Side-chain requirements for a nanobody against an Acidovorax surface adhesin

The target was a surface-adhesin E family protein from Acidovorax, or possibly one domain of it. Its site comprised several strands and adjoining loops, mixing hydrophobic and charged side chains. All structures and binding outcomes were computed from modeled complexes rather than measured.

Target sequence: MWLTITGDPQSATTDTVEVDATSAMAFESMRMVKLRVNRARPRTGFDGNPYQSYYSTAIVDCTEQKAWHRTLSLFEMPLWRGKMRIADSTEGEGREVSFAEMASNPRDRLIKAACAIALRGS

Starting nanobody: QVQLQESGGGLVQAGGSLRLSCAASGNISSILLFGWYRQAPGKERELVASIASDGSTYYADSVKGRFTISRDNAKNTVYLQMNSLKPEDTAVYYCAARKSTNGRIIEVTPENFDYWGQGTQVTVSS

Structure prediction before any mutation:
């Protein structure tokens, strides 16, 4: 179930960040959460090529207050459509989760939401 | 090494359904992406659907809403459920797999897949 952190998930022209809290995992100070992002306008990816939406499995370090992409699927069009390209990071930290030029930068809200996920078995 | 074996192809009437299976064996723990491709006679191989290790999926526009890719990790099997089949879906369907990229980004195109199955024929009659 997708929870909207910011934006409108039905709008191709709205910057939107959503998390799937039902699939989140917690281990010590780490959280693994799925997120999806739509951008109101095309953006330049880290590879120099355009994207407008993506899925990610993010790792959040609640002690260091950092988040990085473990898996990143970039889509050419909004709303997770069009040509896709993909990368993962299985060794160490990957690329930082960032939301450059969103009107209300949701990075801190994402980290706070992920870190509120309780550890089970206690 | 990874081996992929497709099954479930056959002859079906238009409007019908088929479920393709792709059994994966070998060193599959490092697979980032499974994909279904298809190739009709005289056409280039085209991506139908893909599923990443994080569970995210992609569908070609021509099959969106009709086909569903899924994965059973316990059986190491990827499925393609094909509903509302049309004669235009007639092709050999191939299962493919891509290893972890460890930070390098790749386009989801045939030349970027490391392993391929033998293919299974799907024929949709009118």
């Amino acid at each position: 179930m997708w929870l909207t952190i910011t934006g409108d998930p039905q709008s191709a022209t709205t910057d939107t960040v959503e998390v799937d809290a039902t699939s989140a995992m917690a281990f010590e100070s780490m959280r693994m959460v799925k997120l999806r992002v739509n951008r109101a306008r095309p953006r330049t990816g880290f590879d120099g090529n355009p994207y407008q939406s993506y899925y990610s499995t993010a790792i959040v370090d609640c002690t260091e207050q950092k988040a990085w992409h473990r898996t990143l699927s970039l889509f050419e069009m909004p709303l997770w459509r069009g040509k896709m390209r993909i990368a993962d990071s299985t060794e160490g930290e990957g690329r930082e989760v960032s939301f450059a030029e969103m009107a209300s930068n949701p990075r801190d809200r994402l980290i706070k939401a992920a870190c509120a996920i309780a550890l089970r078995g206690s | 090494q990874v081996q992929l074996q497709e099954s479930g192809g056959g002859l079906v009437q238009a409007g019908g359904s088929l479920r393709l299976s792709c059994a994966a064996s070998g060193n599959i723990s490092s697979i980032l992406l499974f994909g279904w491709y298809r190739q009709a006679p005289g056409k280039e191989r085209e991506l139908v659907a893909s599923i990443a290790s994080d569970g995210s999926t992609y569908y070609a526009d021509s099959v969106k809403g009709r086909f569903t890719i899924s994965r059973d990790n316990a059986k190491n099997t990827v499925y393609l459920q094909m509903n509302s089949l049309k004669p235009e879906d007639t092709a050999v369907y191939y299962c493919a797999a891509r290893k972890s990229t460890n930070g390098r980004i790749i386009e989801v195109t045939p030349e970027n897949f490391d392993y391929w199955g033998q293919g299974t024929q799907v024929t949709v009659s009118s």

Numbering is sequential along each chain and follows no antibody scheme. Each variant was made by editing the binder that was then the running best.

The first edit, Arg98Leu, replaced a CDR3 arginine that had no lasting target contact. It was predicted to favor binding and was kept. Leucine made no lasting contact either, so the benefit was presumably indirect.

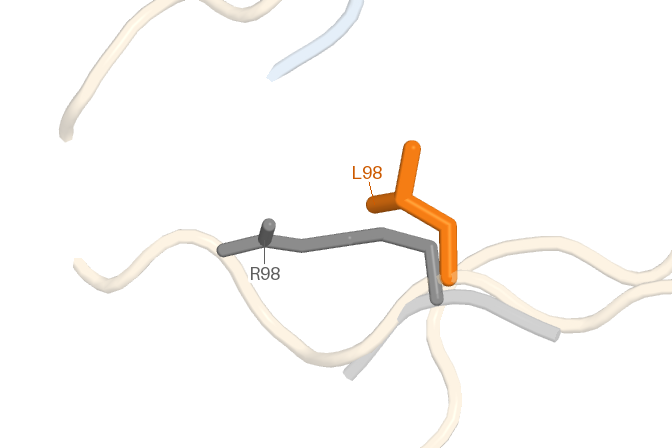
Arg98Leu, with the old side chain gray and the new orange; target residues, blue in close-ups, are too distant to appear here. In every panel, a dashed line is a polar contact in that particular model; the text goes by what most predictions agree on, which may be fewer bonds.

Val108His altered a CDR3 valine that paired backbones with target Met84 and packed against Met84, Arg85 and Ile86. When it was modeled, the complex was greatly destabilized. Histidine retained some packing but lost the backbone hydrogen bond, suggesting that its ring disturbed the pairing.

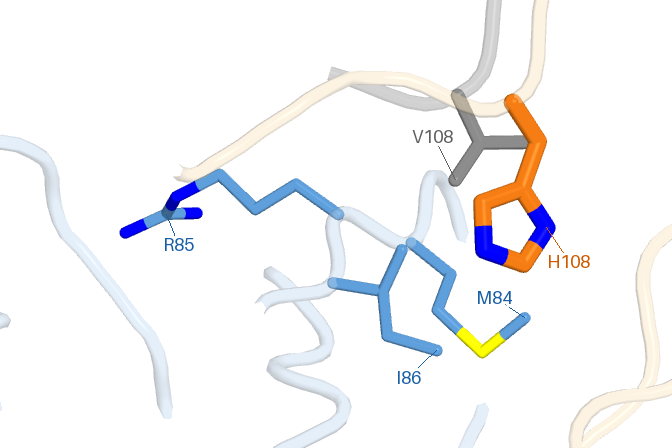
Val108His beside target Met84, Arg85 and Ile86.

Ile105Leu reshaped a CDR3 side chain lying against target Phe46, Asp47, Leu74 and Arg85. Against the running best, this variant won on predicted affinity and was carried forward. Leucine also reached Ile86 and Ala87, so its branching probably fitted this largely hydrophobic patch better.

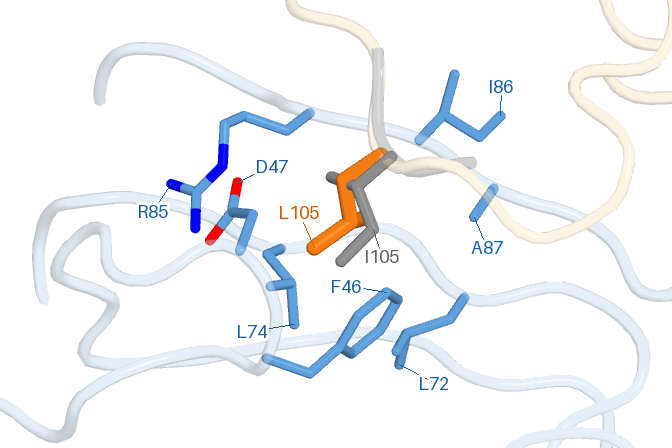
Ile105Leu among target Phe46, Asp47, Leu74, Arg85, Ile86 and Ala87.

Glu107Lys reversed a CDR3 charge that only grazed target Lys83, Met84 and Arg85. Predicted affinity was essentially unchanged, and glutamate stayed. Lysine packed against Arg85 without evident benefit.

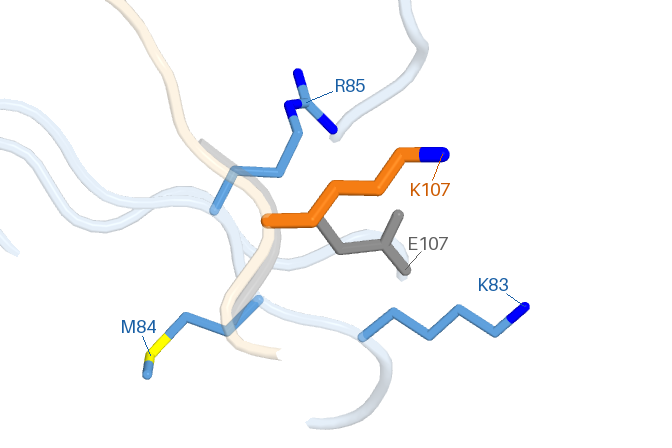
Glu107Lys beside target Lys83, Met84 and Arg85.

Leu98Met/Ser100Asp/Leu105Glu altered CDR3, where Leu98 grazed target Ile86, Ser100 hydrogen-bonded to target Asp88, and Leu105 occupied the hydrophobic patch. Owing to these edits, the modeled complex weakened. Met98 remained peripheral, while Asp100 and Glu105 lay near target Asp88 and Asp47, respectively. Repulsion and lost packing may have outweighed the new hydrogen bonds of Glu105 and its salt bridge to target Arg95.

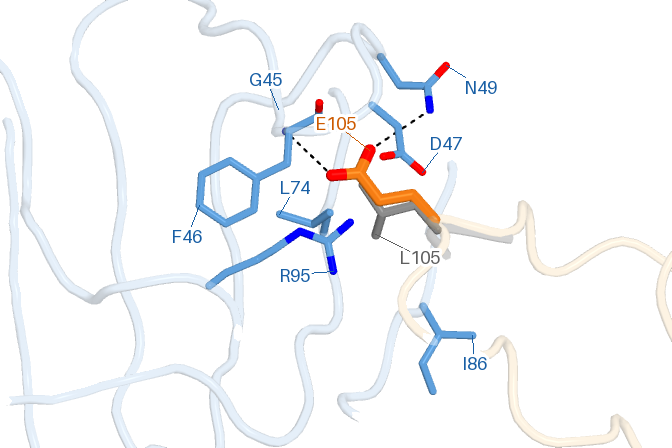
Leu105Glu among target Phe46, Asp47, Asn49, Leu74 and Arg95.

Val108Ala shortened the valine resting on target Met84 and Ile86. The edit was predicted to disfavor binding. Alanine scarcely reached Met84 and lost the backbone bond, implying that side-chain packing held the main chain in place.

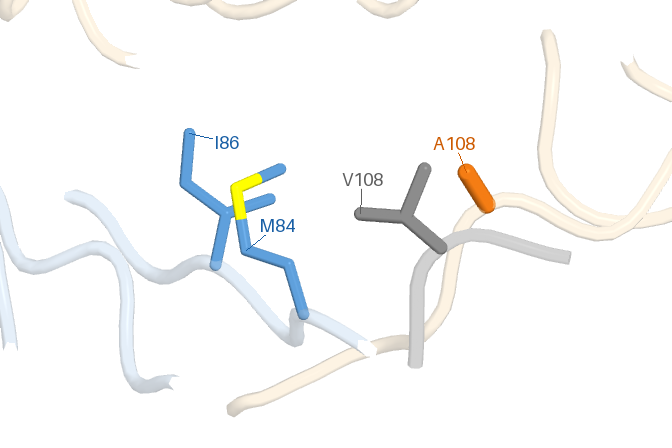
Val108Ala beside target Met84 and Ile86.

Ser56Asp replaced a CDR2 serine that brushed target Lys34. When it was modeled, the complex was practically unaffected, and serine was retained. Aspartate formed a salt bridge with Lys34, perhaps offset by the cost of shedding water.

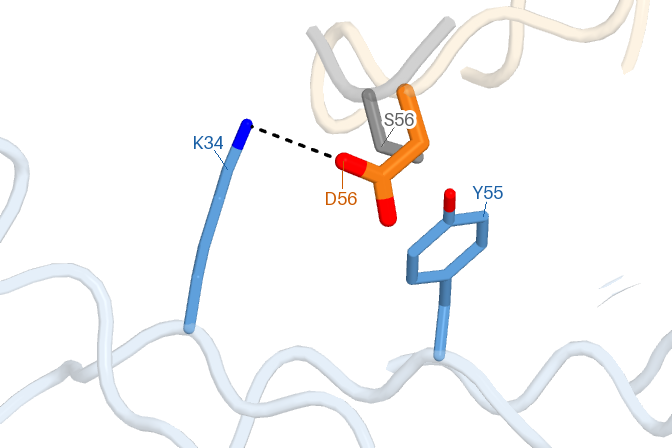
Ser56Asp beside target Lys34 and Tyr55.

Leu32Thr changed a CDR1 leucine lying against target Ile86, Ala87 and Asp88. The variant lost to the running best on predicted affinity. Threonine hydrogen-bonded to Asp88 but gave up Ile86 and Ala87, apparently a poor exchange for nonpolar packing.

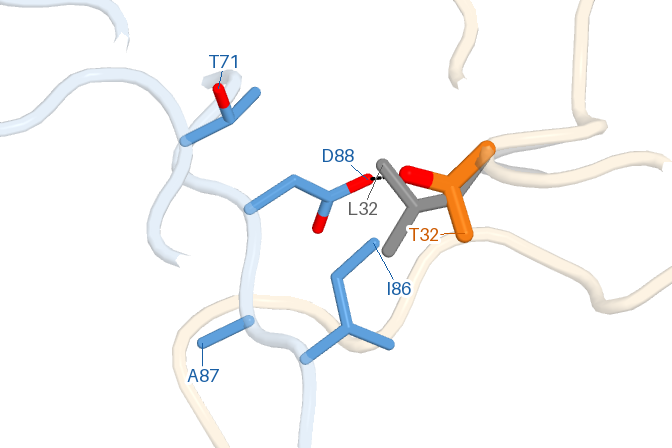
Leu32Thr beside target Thr71, Ile86, Ala87 and Asp88.

Tyr58Asp/Arg104Lys/Ile106Leu spanned CDR2 and CDR3. Tyr58 had rested on target Phe75, Arg104 had grazed target Ile86 and Ala87, and Ile106 had paired backbones with Ile86. Predicted affinity after these edits was reduced. Lys104 and Leu106 behaved like their predecessors, whereas Asp58 lost Phe75, making removal of the ring a plausible but unisolated cause.

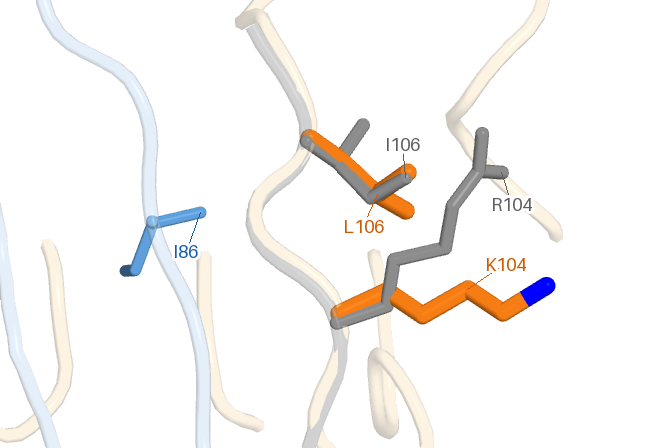
Ile106Leu and Arg104Lys beside target Ile86.

Glu107Gln neutralized the glutamate at the fringe of target Lys83, Met84 and Arg85. The modeled complex stayed about as stable as before, and the edit was not kept. Glutamine, like lysine, leaned on Arg85, suggesting that charge mattered little here.

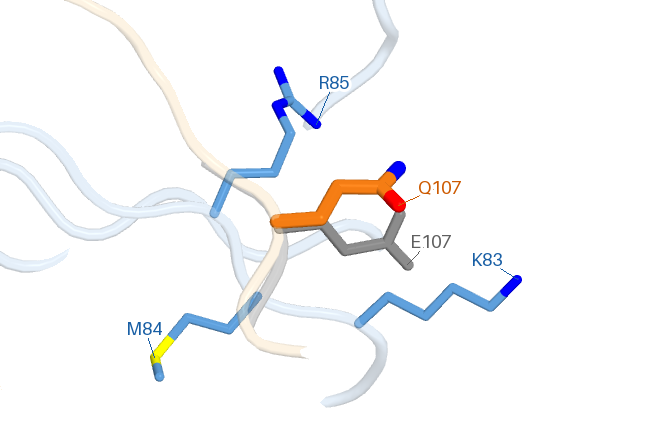
Glu107Gln beside target Lys83, Met84 and Arg85.

Leu105Thr replaced the leucine in the patch around target Phe46 and Leu74. It was predicted to disfavor binding. The smaller threonine hydrogen-bonded to target Asp47, which probably could not repay the packing lost on Leu74, Ile86 and Ala87.

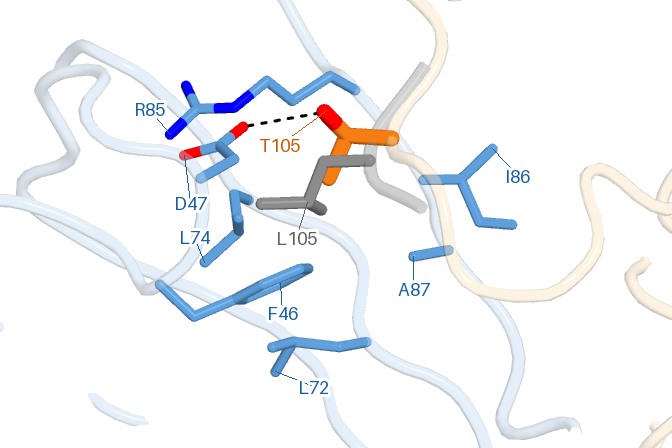
Leu105Thr among target Phe46, Asp47, Leu74, Arg85, Ile86 and Ala87.

Leu32Asn/Thr101Arg/Glu107Asp changed the leucine over target Ile86 to Asp88, the peripheral glutamate, and a CDR3 threonine that touched target Ala87 and hydrogen-bonded to Asp88 through backbone and side chain. When it was modeled, the complex was strongly destabilized. Asn32 lost Ala87, Asp107 remained peripheral, and Arg101 held no steady contact. Binder Asn102 also lost its bond to Asp88, so disruption of that network probably contributed.

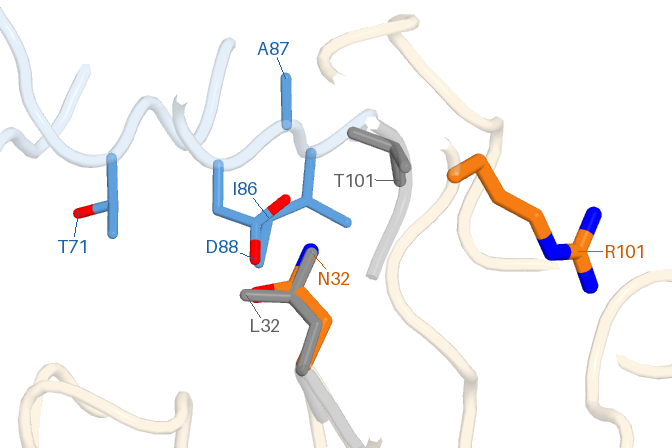
Leu32Asn and Thr101Arg beside target Thr71, Ile86, Ala87 and Asp88.

Leu32Phe enlarged the leucine covering target Ile86, Ala87 and Asp88. Against the running best, it lost on predicted affinity. Phenylalanine kept those contacts and added target Thr71, but hydrogen bonds from binder Ser100 to Asp88 and binder Asp54 to target Lys34 disappeared. The ring may have displaced its neighbors.

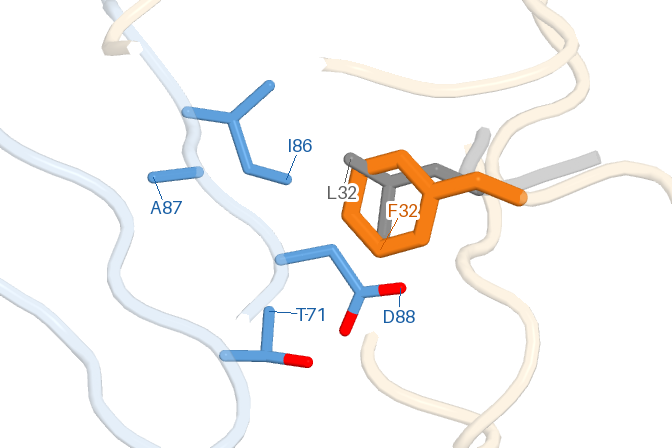
Leu32Phe beside target Thr71, Ile86, Ala87 and Asp88.

Thr101Tyr/Asn102Lys/Val108Met replaced the threonine and asparagine bonded to target Asp88 and the valine paired with target Met84. Predicted affinity was sharply reduced. Met108 preserved the valine's contacts and Lys102 formed a salt bridge with Asp88, but Tyr101 disengaged. This again implicated the loss of Thr101, although that position was never edited alone.

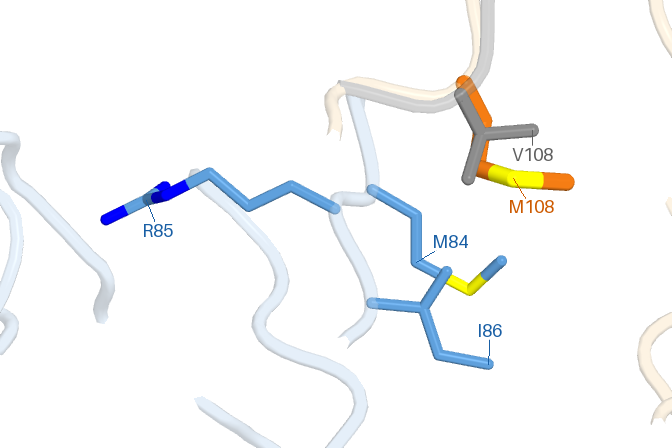
Val108Met beside target Met84, Arg85 and Ile86.

Ser100Arg exchanged the serine hydrogen-bonded to target Asp88. The modeled complex held much as before, and serine stayed. Arginine packed against Asp88 and formed a salt bridge, seemingly an even trade for the hydrogen bond.

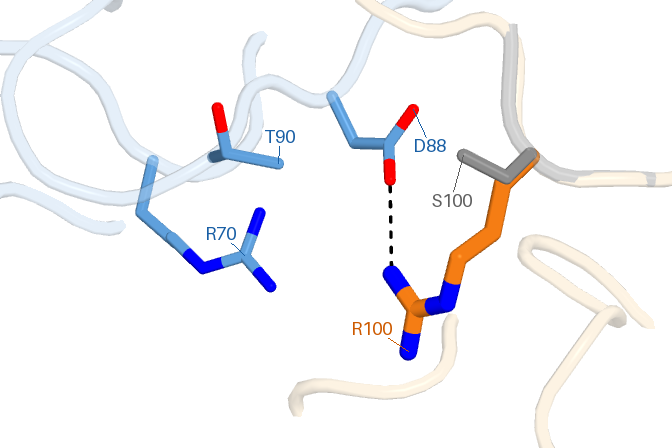
Ser100Arg beside target Arg70, Asp88 and Thr90.

Ser56Met/Tyr58His/Ile106Val changed the serine near target Lys34, the tyrosine on target Phe75 and the isoleucine paired with target Ile86. Together the edits were predicted to favor binding, and all were kept. Met56 packed against target Lys34 and Tyr55, His58 retained Phe75 while packing against and hydrogen-bonding to Tyr55, and Val106 preserved the backbone pairing. Fuller coverage of Tyr55 was the likely gain, though no edit could be credited individually.

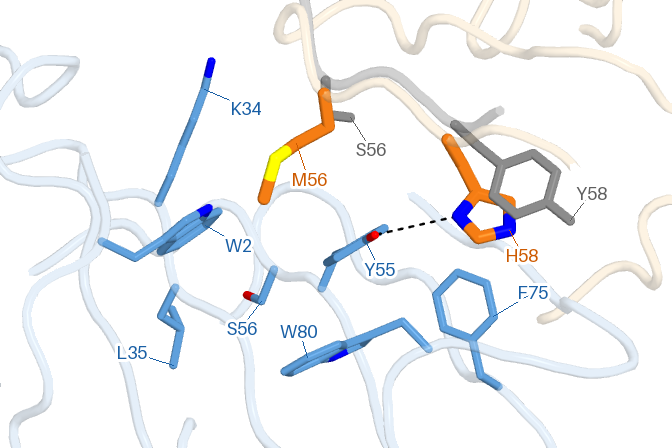
Ser56Met and Tyr58His among target Lys34, Tyr55, Phe75 and Trp80.

Met56Asn/His58Tyr/Leu105Ile altered the residues engaging target Tyr55 and the leucine in the hydrophobic patch. When it was modeled, the complex was destabilized. Asn56 only skimmed the target, Tyr58 lay against target Phe75 and Met84, and Ile105 exchanged target Ile86 and Ala87 for Arg95. Losing Tyr55 and the leucine's fit probably both contributed.

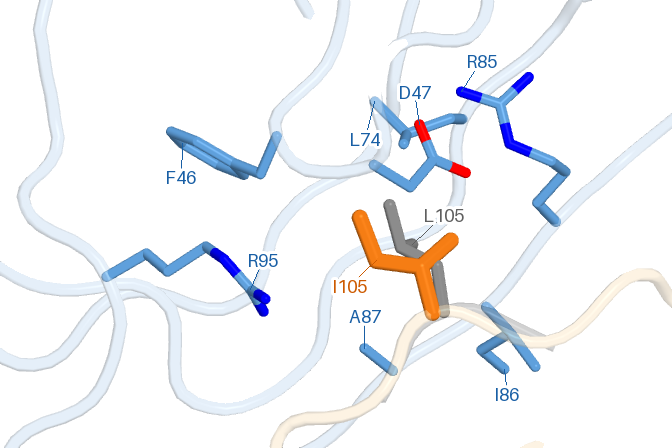
Leu105Ile among target Phe46, Asp47, Leu74, Ile86, Ala87 and Arg95.

The best design overall carried Ser56Met/Tyr58His/Arg98Leu/Ile105Leu/Ile106Val. It was predicted to bind far better than the starting nanobody, and its interface was modeled with confidence.

Final sequence: QVQLQESGGGLVQAGGSLRLSCAASGNISSILLFGWYRQAPGKERELVASIASDGMTHYADSVKGRFTISRDNAKNTVYLQMNSLKPEDTAVYYCAALKSTNGRLVEVTPENFDYWGQGTQVTVSS

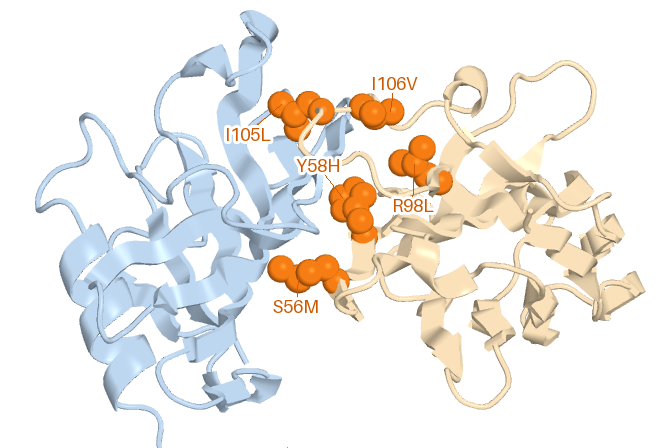
The final complex, with the target pale blue, the binder pale orange and side chains differing from the start as orange spheres.

Overall, the predictions favored a binder whose CDR3 ran along the target strand, with binder positions 103, 106 and 108 pairing backbones with target Asp88, Ile86 and Met84. They favored medium-sized aliphatic side chains around that pairing: leucine at 105 in the hydrophobic patch, leucine at 32 over target Ile86 and Ala87, and valine at 108. Leucine was also preferred to arginine at 98, for reasons the contacts did not explain. Combined edits pointed toward threonine at 101 to engage target Asp88, and methionine at 56 with histidine at 58 to cover target Tyr55.

The predictions argued against trading packing for polar contacts at binder positions 32 and 105, placing rings at 32 or 108, and shrinking 108. Less directly, they disfavored bulky residues at 101 and acidic ones beside target Asp47 or Asp88. New salt bridges at 56 or 100 and changes of charge at 107 brought no predicted gain, suggesting that this site rewarded close fit and preserved hydrogen bonds more than added charge.